# Fitting a nanobody to an aromatic patch and an aspartate on head closure Hc1

This site on the head closure protein Hc1 posed two chemical problems at once. A short helix presented a phenylalanine and a tyrosine, whose rings called for a nonpolar cover. Right beside them lay an aspartate and a stretch of backbone, polar groups that are costly to bury without hydrogen-bond partners. All structures and effects on binding described here were computed, not measured.

Target sequence: MAKYDYAGAEKRARKQIDRYGTKYEGVRPAYVYRDESGKEVKVPQGTVSAVGLPVDFGFAEYQNLGVSVGDVKFICYSDDVLKVGDRFTLLGKTFRIKDPRPVAPGGSTIVYRCHMTGV

Starting nanobody (VHH): QVQLVETGGGSVQAGDSLTLSCAASERISGLVAIGWYRQVPGKEREPVAALGMILGTTNYADSVEGRFTISRDNAKNTMYLRMSSLKPEDTAVYYCAALAADRSGRLTFYWGQGTQVTVSS

Modelled complex:
């Protein structure tokens, strides 16, 4: 049952972002965990990328989300799957994704409206 | 006390345009956003449009997107809401609103007295 033109919606969203946005190279921090056998597994620092722009939150977001002074919204698309903790330098400052807030009507992310907070 | 003063309200016909103005009586420290809410009698006040002070970007309610435009006159420290293609559903009291942060980061709204906009069919 075909309900969405996901490819078309994605293409239109990317065109809109491309008009005003730019490419950002970001960092996924290194981390360590223990596997089922108790062995320490080190995951090295990685890179992520996105095309987008920082924007201000609206009144409703300030009222309904835990937005702190200095936080920005990052409207972007990415071929990576963006995650909490991914870092981008926006406006000359380093921010981390507090909440990626994907727009994914059919399970495939079209764009993100990331809640970014300072590190 | 800071006062926000709205002007430009009035009665118009559906399809008309109207521009609201908002001026602050004094500087607001820690200003984060400024814009407009509206209220229909018997309903809660709802956000309409906001201009963010960090990046200068705009945010609109879905019901007004494409019809309303918020702007600011940098020289006069005055904000405007241009409302076009007005509908009877836009009839409301429109409030200028400012959101500011104190030194602890606590957010506070300042409100204007409101101006009536009436759109007849």
């Amino acid at each position: 049952m075909a309900k969405y033109d996901y490819a078309g919606a994605e293409k239109r969203a990317r065109k809109q972002i491309d008009r005003y946005g730019t490419k950002y190279e970001g960092v996924r921090p290194a981390y360590v965990y223990r596997d089922e056998s108790g062995k320490e597994v080190k995951v090295p620092q990685g890179t992520v990328s996105a095309v987008g722009l920082p924007v201000d939150f609206g009144f409703a977001e300030y009222q309904n989300l835990g937005v702190s002074v200095g936080d920005v919204k990052f409207i972007c698309y990415s071929d990576d799957v963006l995650k909490v903790g991914d870092r981008f330098t926006l406006l000359g400052k380093t921010f981390r994704i507090k909440d990626p807030r994907p727009v994914a009507p059919g399970g495939s992310t079209i764009v993100y409206r990331c809640h970014m907070t300072g590190v | 006390q800071v006062q926000l003063v709205e002007t430009g309200g009035g009665s118009v016909q559906a399809g008309d345009s109207l521009t609201l103005s908002c001026a602050a009586s004094e500087r607001i420290s820690g200003l984060v956003a400024i814009g407009w809410y509206r209220q229909v009698p018997g309903k809660e006040r709802e956000p309409v449009a906001a201009l963010g002070m960090i990046l200068g970007t705009t945010n609109y309610a879905d019901s007004v997107e494409g019809r309303f435009t918020i702007s600011r006159d940098n020289a006069k420290n005055t904000m405007y809401l241009r409302m076009s293609s007005l509908k009877p559903e836009d009839t409301a009291v429109y409030y200028c609103a400012a959101l500011a942060a104190d030194r602890s980061g606590r957010l506070t709204f300042y409100w204007g007295q409101g101006t009536q906009v009436t759109v007849s069919s």

Residues are numbered sequentially along each chain, not by an antibody scheme.

In the starting model, the binder's A33, Y37, A50, A97 and F109 surrounded target F59, while its V32 and L99 lay against target Y62. Binder CDR2 residues I54 through T57 hydrogen-bonded to target D56 through their backbone. Each variant was built on the current lead, initially this starting design, and compared with it.

## CDR3 at the helix and the far end of CDR2

The combination N59A+L99S+G105S+L107N ranked far worse than the start. Binder N59 had hydrogen-bonded to target K73 and the D56 backbone, and L99 had covered target Y62. In CDR3, G105 and L107 had only grazed the surface around target V69. The variant could not be placed reliably, and although lost hydrogen bonds and lost nonpolar cover were both plausible causes, no single mutation could be blamed.

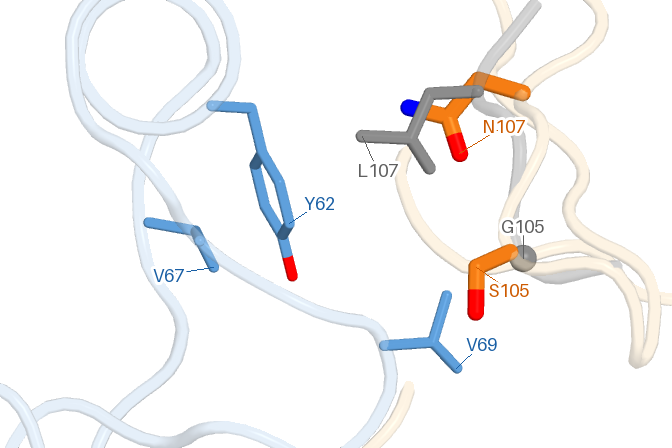
L107N and G105S laid onto the earlier design's pose, with old side chains gray, new ones orange, and target Y62, V67 and V69 blue. Dashes in these pictures mark polar contacts in a single prediction; the description keeps to bonds found in a majority of the models.

L99K alone was predicted to impair binding severely. The CDR3 leucine had rested against target Y62, whereas the lysine variant had no dependable binding geometry. A charged amine probably made a poor substitute for branched hydrocarbon at a spot where it would have had to shed water.

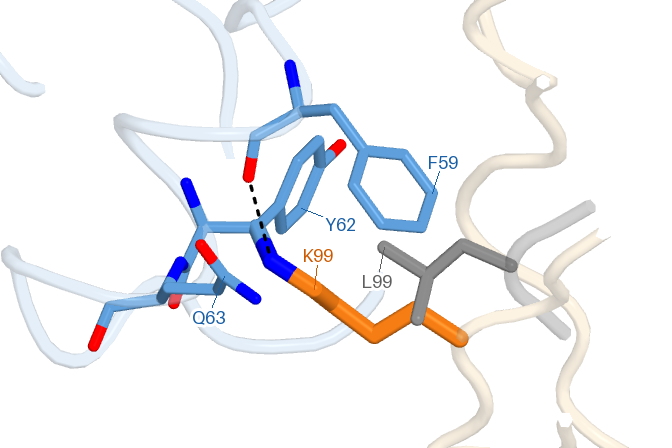
L99K beside target F59, Y62 and Q63.

F109L, also in CDR3, ranked worse. The phenylalanine had contacted target F59 and Q63, and the leucine's placement was uncertain. Since both side chains are hydrophobic, the result suggested that the reach or flat face of the ring mattered.

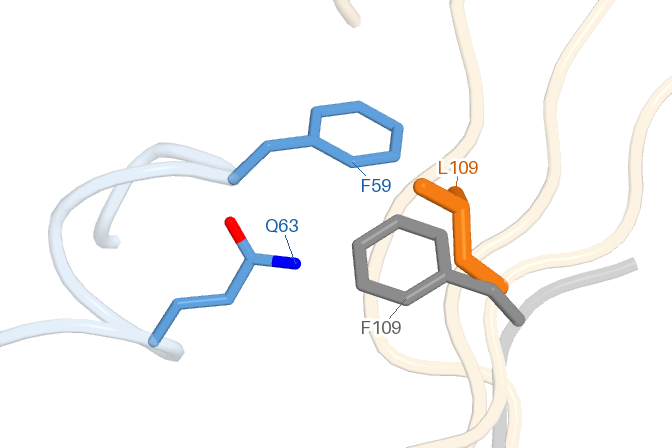
F109L with target F59 and Q63.

In CDR2, N59W was predicted to be strongly deleterious. The asparagine had sat against target G58 while hydrogen-bonding to K73 and the D56 backbone. No trustworthy complex emerged with tryptophan, which is much larger, cannot reproduce an amide's donor and acceptor pair, and may simply not have fitted.

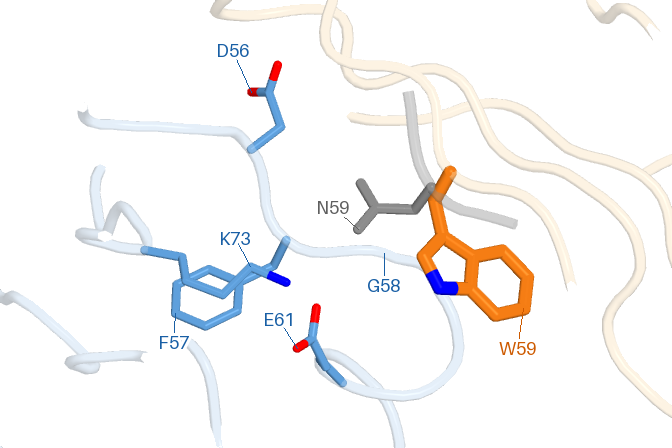
N59W among target D56, F57, G58, E61 and K73.

T57R ranked far worse. The binder's threonine had lain against target V55 and D56, bonding to both the side chain and the backbone of that aspartate. Arginine offered a complementary charge, yet gave no reliable model of the complex. The likely lesson was that a close hydrogen-bond network had little room for a long side chain, whatever its charge.

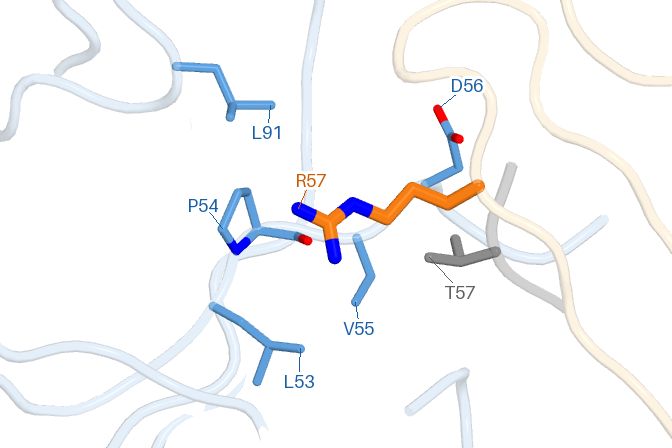
T57R near target P54, V55, D56 and L91.

## Around the target's aromatic pair and the adjoining loop

A33V, in CDR1, was predicted to improve binding and became the current lead. Alanine had reached only target F59, while valine touched G58, F59 and Y62, apparently filling spare room with its extra methyl groups. Elsewhere, binder I54 gained contact with target G70, and binder L99 with target F59. The hydrogen bond from binder Y37 to target Q63 disappeared, evidently an affordable loss.

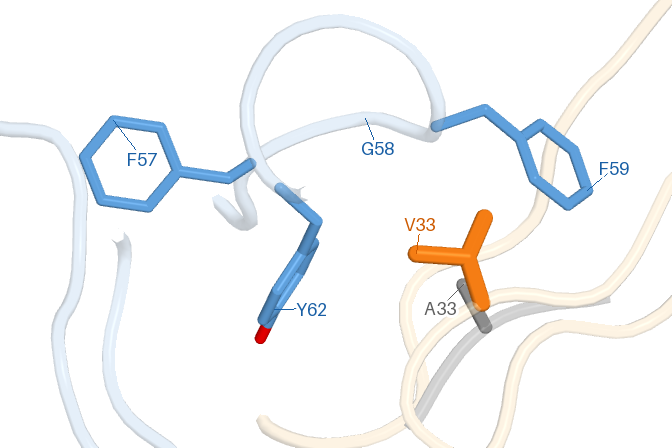
A33V facing target F57, G58, F59 and Y62.

On that background, L99Y was predicted to be highly damaging. The leucine had been touching both target F59 and Y62, but the tyrosine variant had no well-defined position on the target. An aromatic patch did not automatically welcome another ring, perhaps because this one was too long, rigid and polar at its tip.

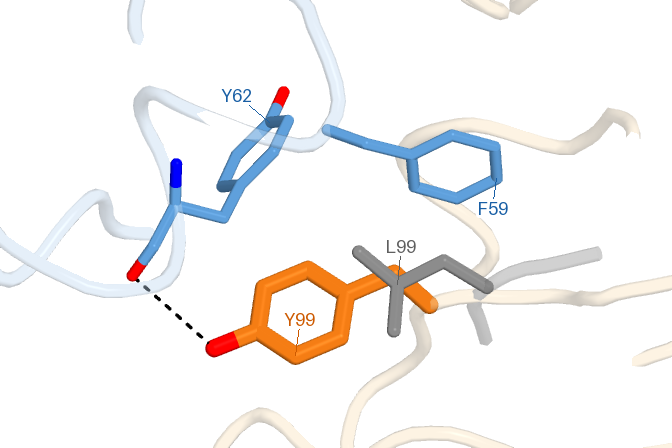
L99Y next to target F59 and Y62.

G52R ranked far worse than the current lead. This CDR2 glycine had made only glancing contact with target D56, and the arginine's contacts could not be established. Glycine can matter for the space it leaves or the backbone angles it allows, and either could have supported the loop that held the aspartate.

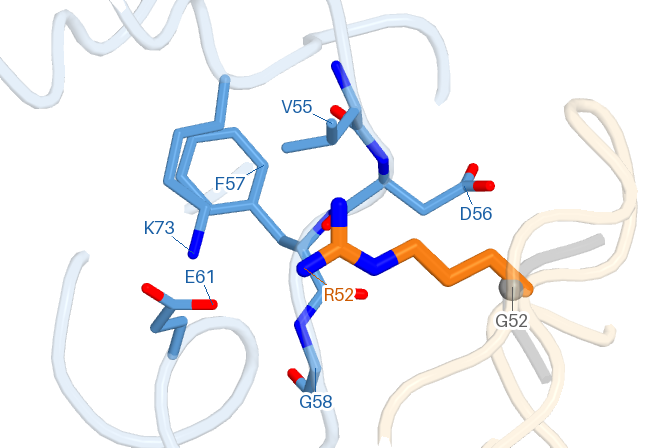
G52R laid onto the earlier design's pose, with target V55, D56, F57, G58, E61 and K73.

V32I, in CDR1, was predicted to be deleterious. Isoleucine kept the valine's contact with target Y62, but binder V33, I54 and L55 lost their respective contacts with target G58, G70 and V72. The extra carbon may have nudged the binder out of its close fit.

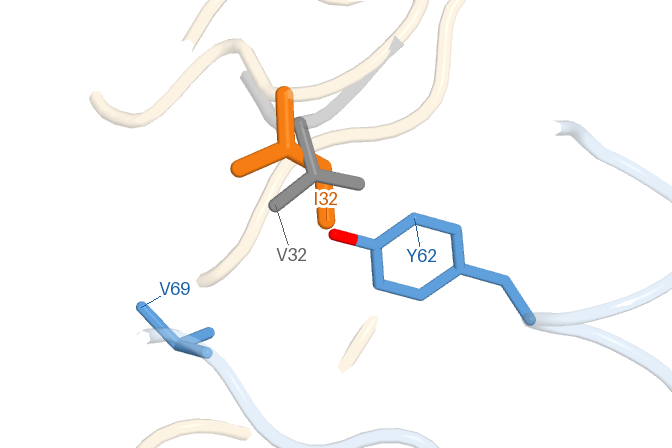
V32I with target Y62 and V69.

Together, I34H+L55Y+A97I+F109L ranked far worse. Binder Y55 retained the leucine's contacts with target P54, V55, D56, V72 and L91. I97 still met target F59, and H34 only brushed it, as the isoleucine had. L109, however, lost target F59 and scarcely reached Q63, while binder V33 and I54 lost target G58 and G70. F109L had already ranked worse alone, and a histidine at the normally inward-facing position 34 might have added strain, but the effects were not separable.

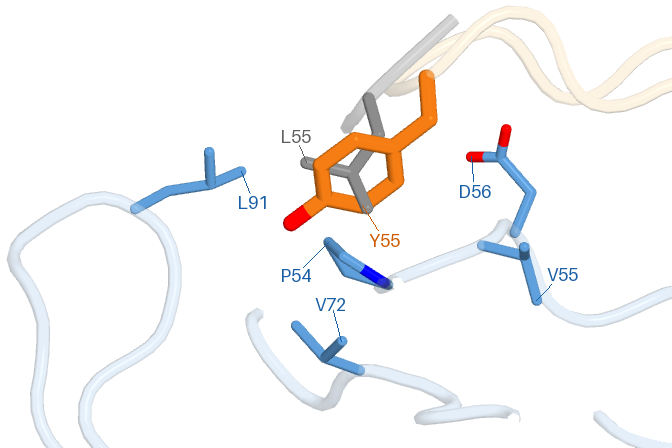
L55Y among target P54, V55, D56, V72 and L91.

G35Y was predicted to impair binding greatly. The glycine, at the end of CDR1, had been just within reach of target F59, and the variant yielded no credible bound arrangement. A tyrosine there probably claimed space that the target's own ring needed.

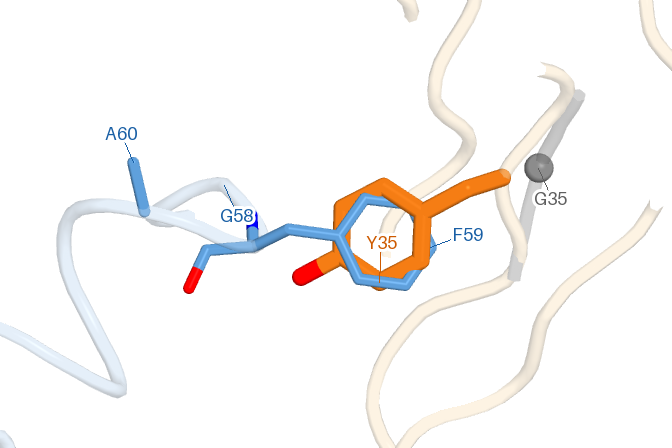
G35Y laid onto the earlier design's pose beside target G58, F59 and A60.

The set G35S+G52E+I54V+L107R ranked far worse. It replaced the glycines near target F59 and D56, shortened the isoleucine that met target G70, and put a charge in place of a leucine that by then leaned on target Y62. Repulsion between the new glutamate and target D56 was one possibility, though without a dependable structure the cause stayed open.

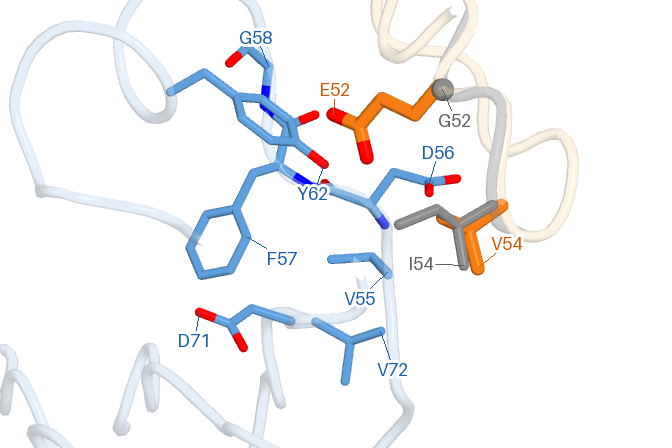
I54V and G52E laid onto the earlier design's pose, with target V55, D56, F57, G58, Y62, D71 and V72.

By itself, G52T was predicted to be severely damaging. Where glycine had skimmed target D56, even a modest, uncharged side chain left the binding mode unresolved. Taken with the arginine and glutamate variants, this pointed to crowding or loop conformation more than to charge.

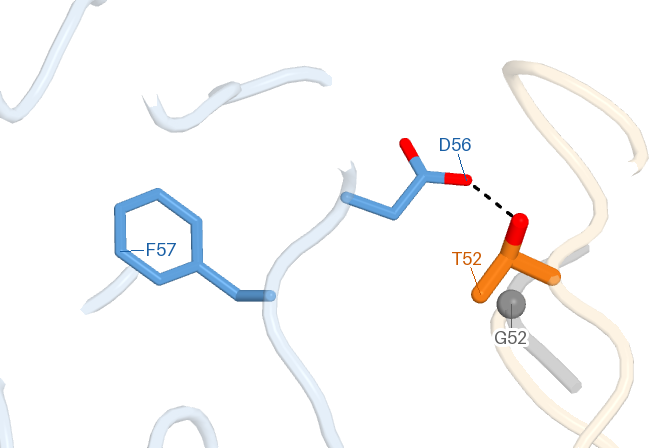
G52T near target D56 and F57.

V32I+V33I+G56R+F109A ranked worse. Both isoleucines kept the valines' target partners, and binder R56 kept the backbone hydrogen bond to target D56 without adding a salt bridge. A109 had no lasting contact where phenylalanine had met target F59 and Q63. Packing was also lost between binder I54 and target G70, and between binder T57 and target D56. The earlier single mutations made V32I and the missing ring reasonable suspects, leaving V33I and G56R unjudged.

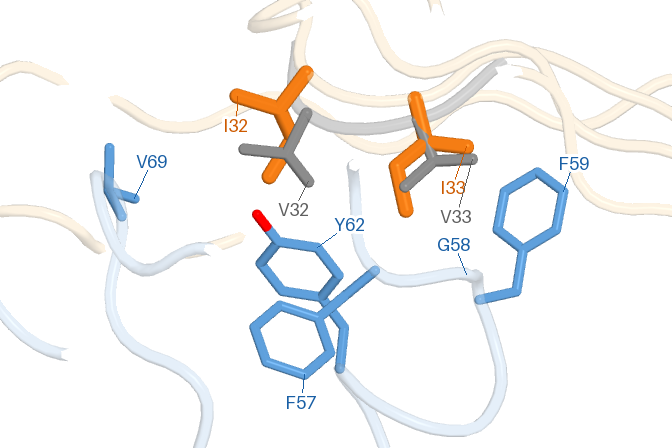
V33I and V32I with target F57, G58, F59, Y62 and V69.

## The CDR2 edge and its hydrophobic neighbours

I54R was predicted to be beneficial and joined A33V in the current lead. The arginine preserved the backbone hydrogen bond to target D56 and the contact with G70, and it added a hydrogen bond to the G70 backbone. Its long, polar-tipped side chain could satisfy a carbonyl as isoleucine could not. That gain seemed to outweigh both the nearby positive charge of target K93 and the lost contact between binder L55 and target V72.

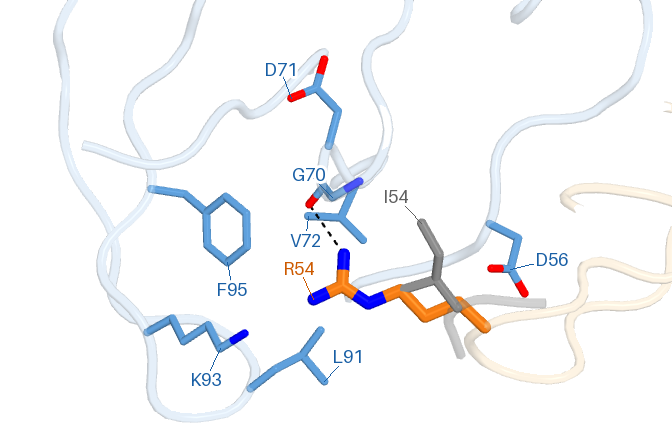
I54R with target D56, G70, D71, V72 and K93.

V33L+M53E+R106K+F109Y ranked better, and all four mutations were carried forward. Binder L33 spanned target G58, F59 and Y62 as valine had, and Y109 kept target F59 but gave up Q63. E53, like the methionine, hardly met target D56, and position 106 made no consistent contact before or after.

Elsewhere, binder P47 gained contact with target F59 and binder N59 with target G58, while R54 lost its backbone bond to target D56 and L99 lost target F59. A fuller fit at position 33 was conceivable, but these mixed changes did not clearly explain the improvement.

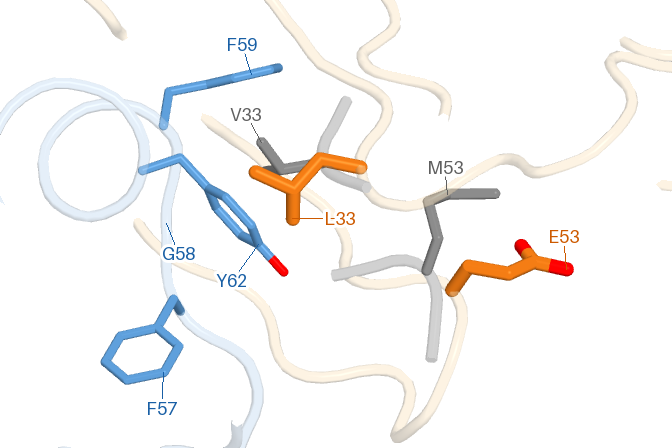
V33L and M53E shown with target F57, G58, F59 and Y62.

T57A was predicted to impair binding relative to this new lead. Alanine still lay against target V55 and D56 and kept its own backbone hydrogen bond, but the threonine's bonds to the side chain and backbone of D56 were gone. With the packing preserved, the missing hydroxyl was the most likely cause.

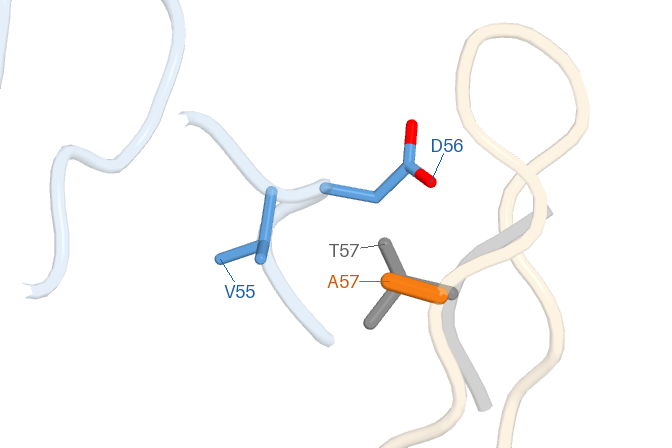
T57A beside target V55 and D56.

L99I was predicted to be roughly neutral and was not kept. Isoleucine touched target F59 as well as Y62, where leucine had been touching only Y62, but binder Y109 lost F59. One nonpolar contact appeared to have been traded for another.

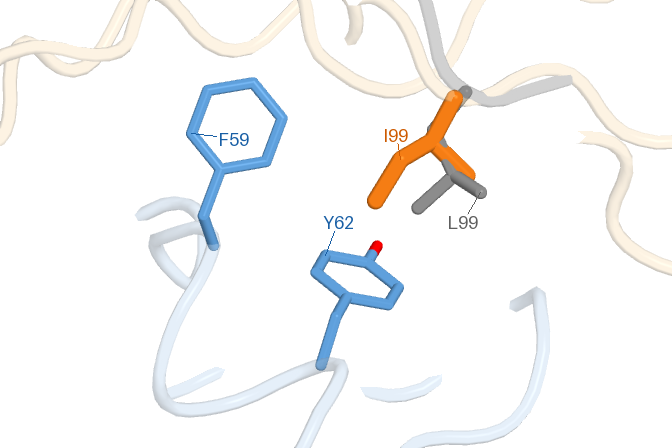
L99I with target F59 and Y62.

## The whole interface

The best design overall carried A33L+M53E+I54R+R106K+F109Y. It ranked far better than the start, and its interface was modelled with confidence.

Final sequence: QVQLVETGGGSVQAGDSLTLSCAASERISGLVLIGWYRQVPGKEREPVAALGERLGTTNYADSVEGRFTISRDNAKNTMYLRMSSLKPEDTAVYYCAALAADRSGKLTYYWGQGTQVTVSS

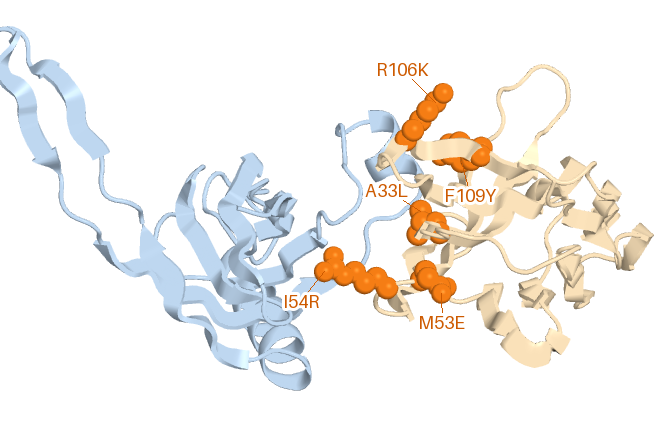
The final complex, with the target pale blue, the binder pale orange and the side chains that differ from the start as orange spheres.

Around target F59 and Y62, the predictions favored a closely sized hydrophobic cradle. Binder L33 touched both rings, Y37, P47, A50 and Y109 enclosed the phenylalanine, and V32, L99 and L107 covered the tyrosine. Binder position 33 did better with valine than alanine, and leucine served in the best combination. Position 32 preferred valine to isoleucine, position 99 suited leucine or isoleucine, and the better designs all kept an aromatic ring at 109.

At target D56, the predictions favored well-placed hydrogen bonds, supplied by the backbone of binder L55, G56 and T57 and by the T57 hydroxyl. Binder L55 also covered the nonpolar patch of target P54, V55 and L91, and asparagine suited binder position 59 far better than tryptophan. Arginine was advantageous at binder position 54, where it reached the backbone of target G70.

The changes to avoid, on these predictions, were side chains on binder G35 or G52, lysine or tyrosine at 99, and loss of the hydroxyl at 57 or the ring at 109. Placing arginine at binder position 52 or 57 was also strongly disfavored, despite the target's aspartate close by.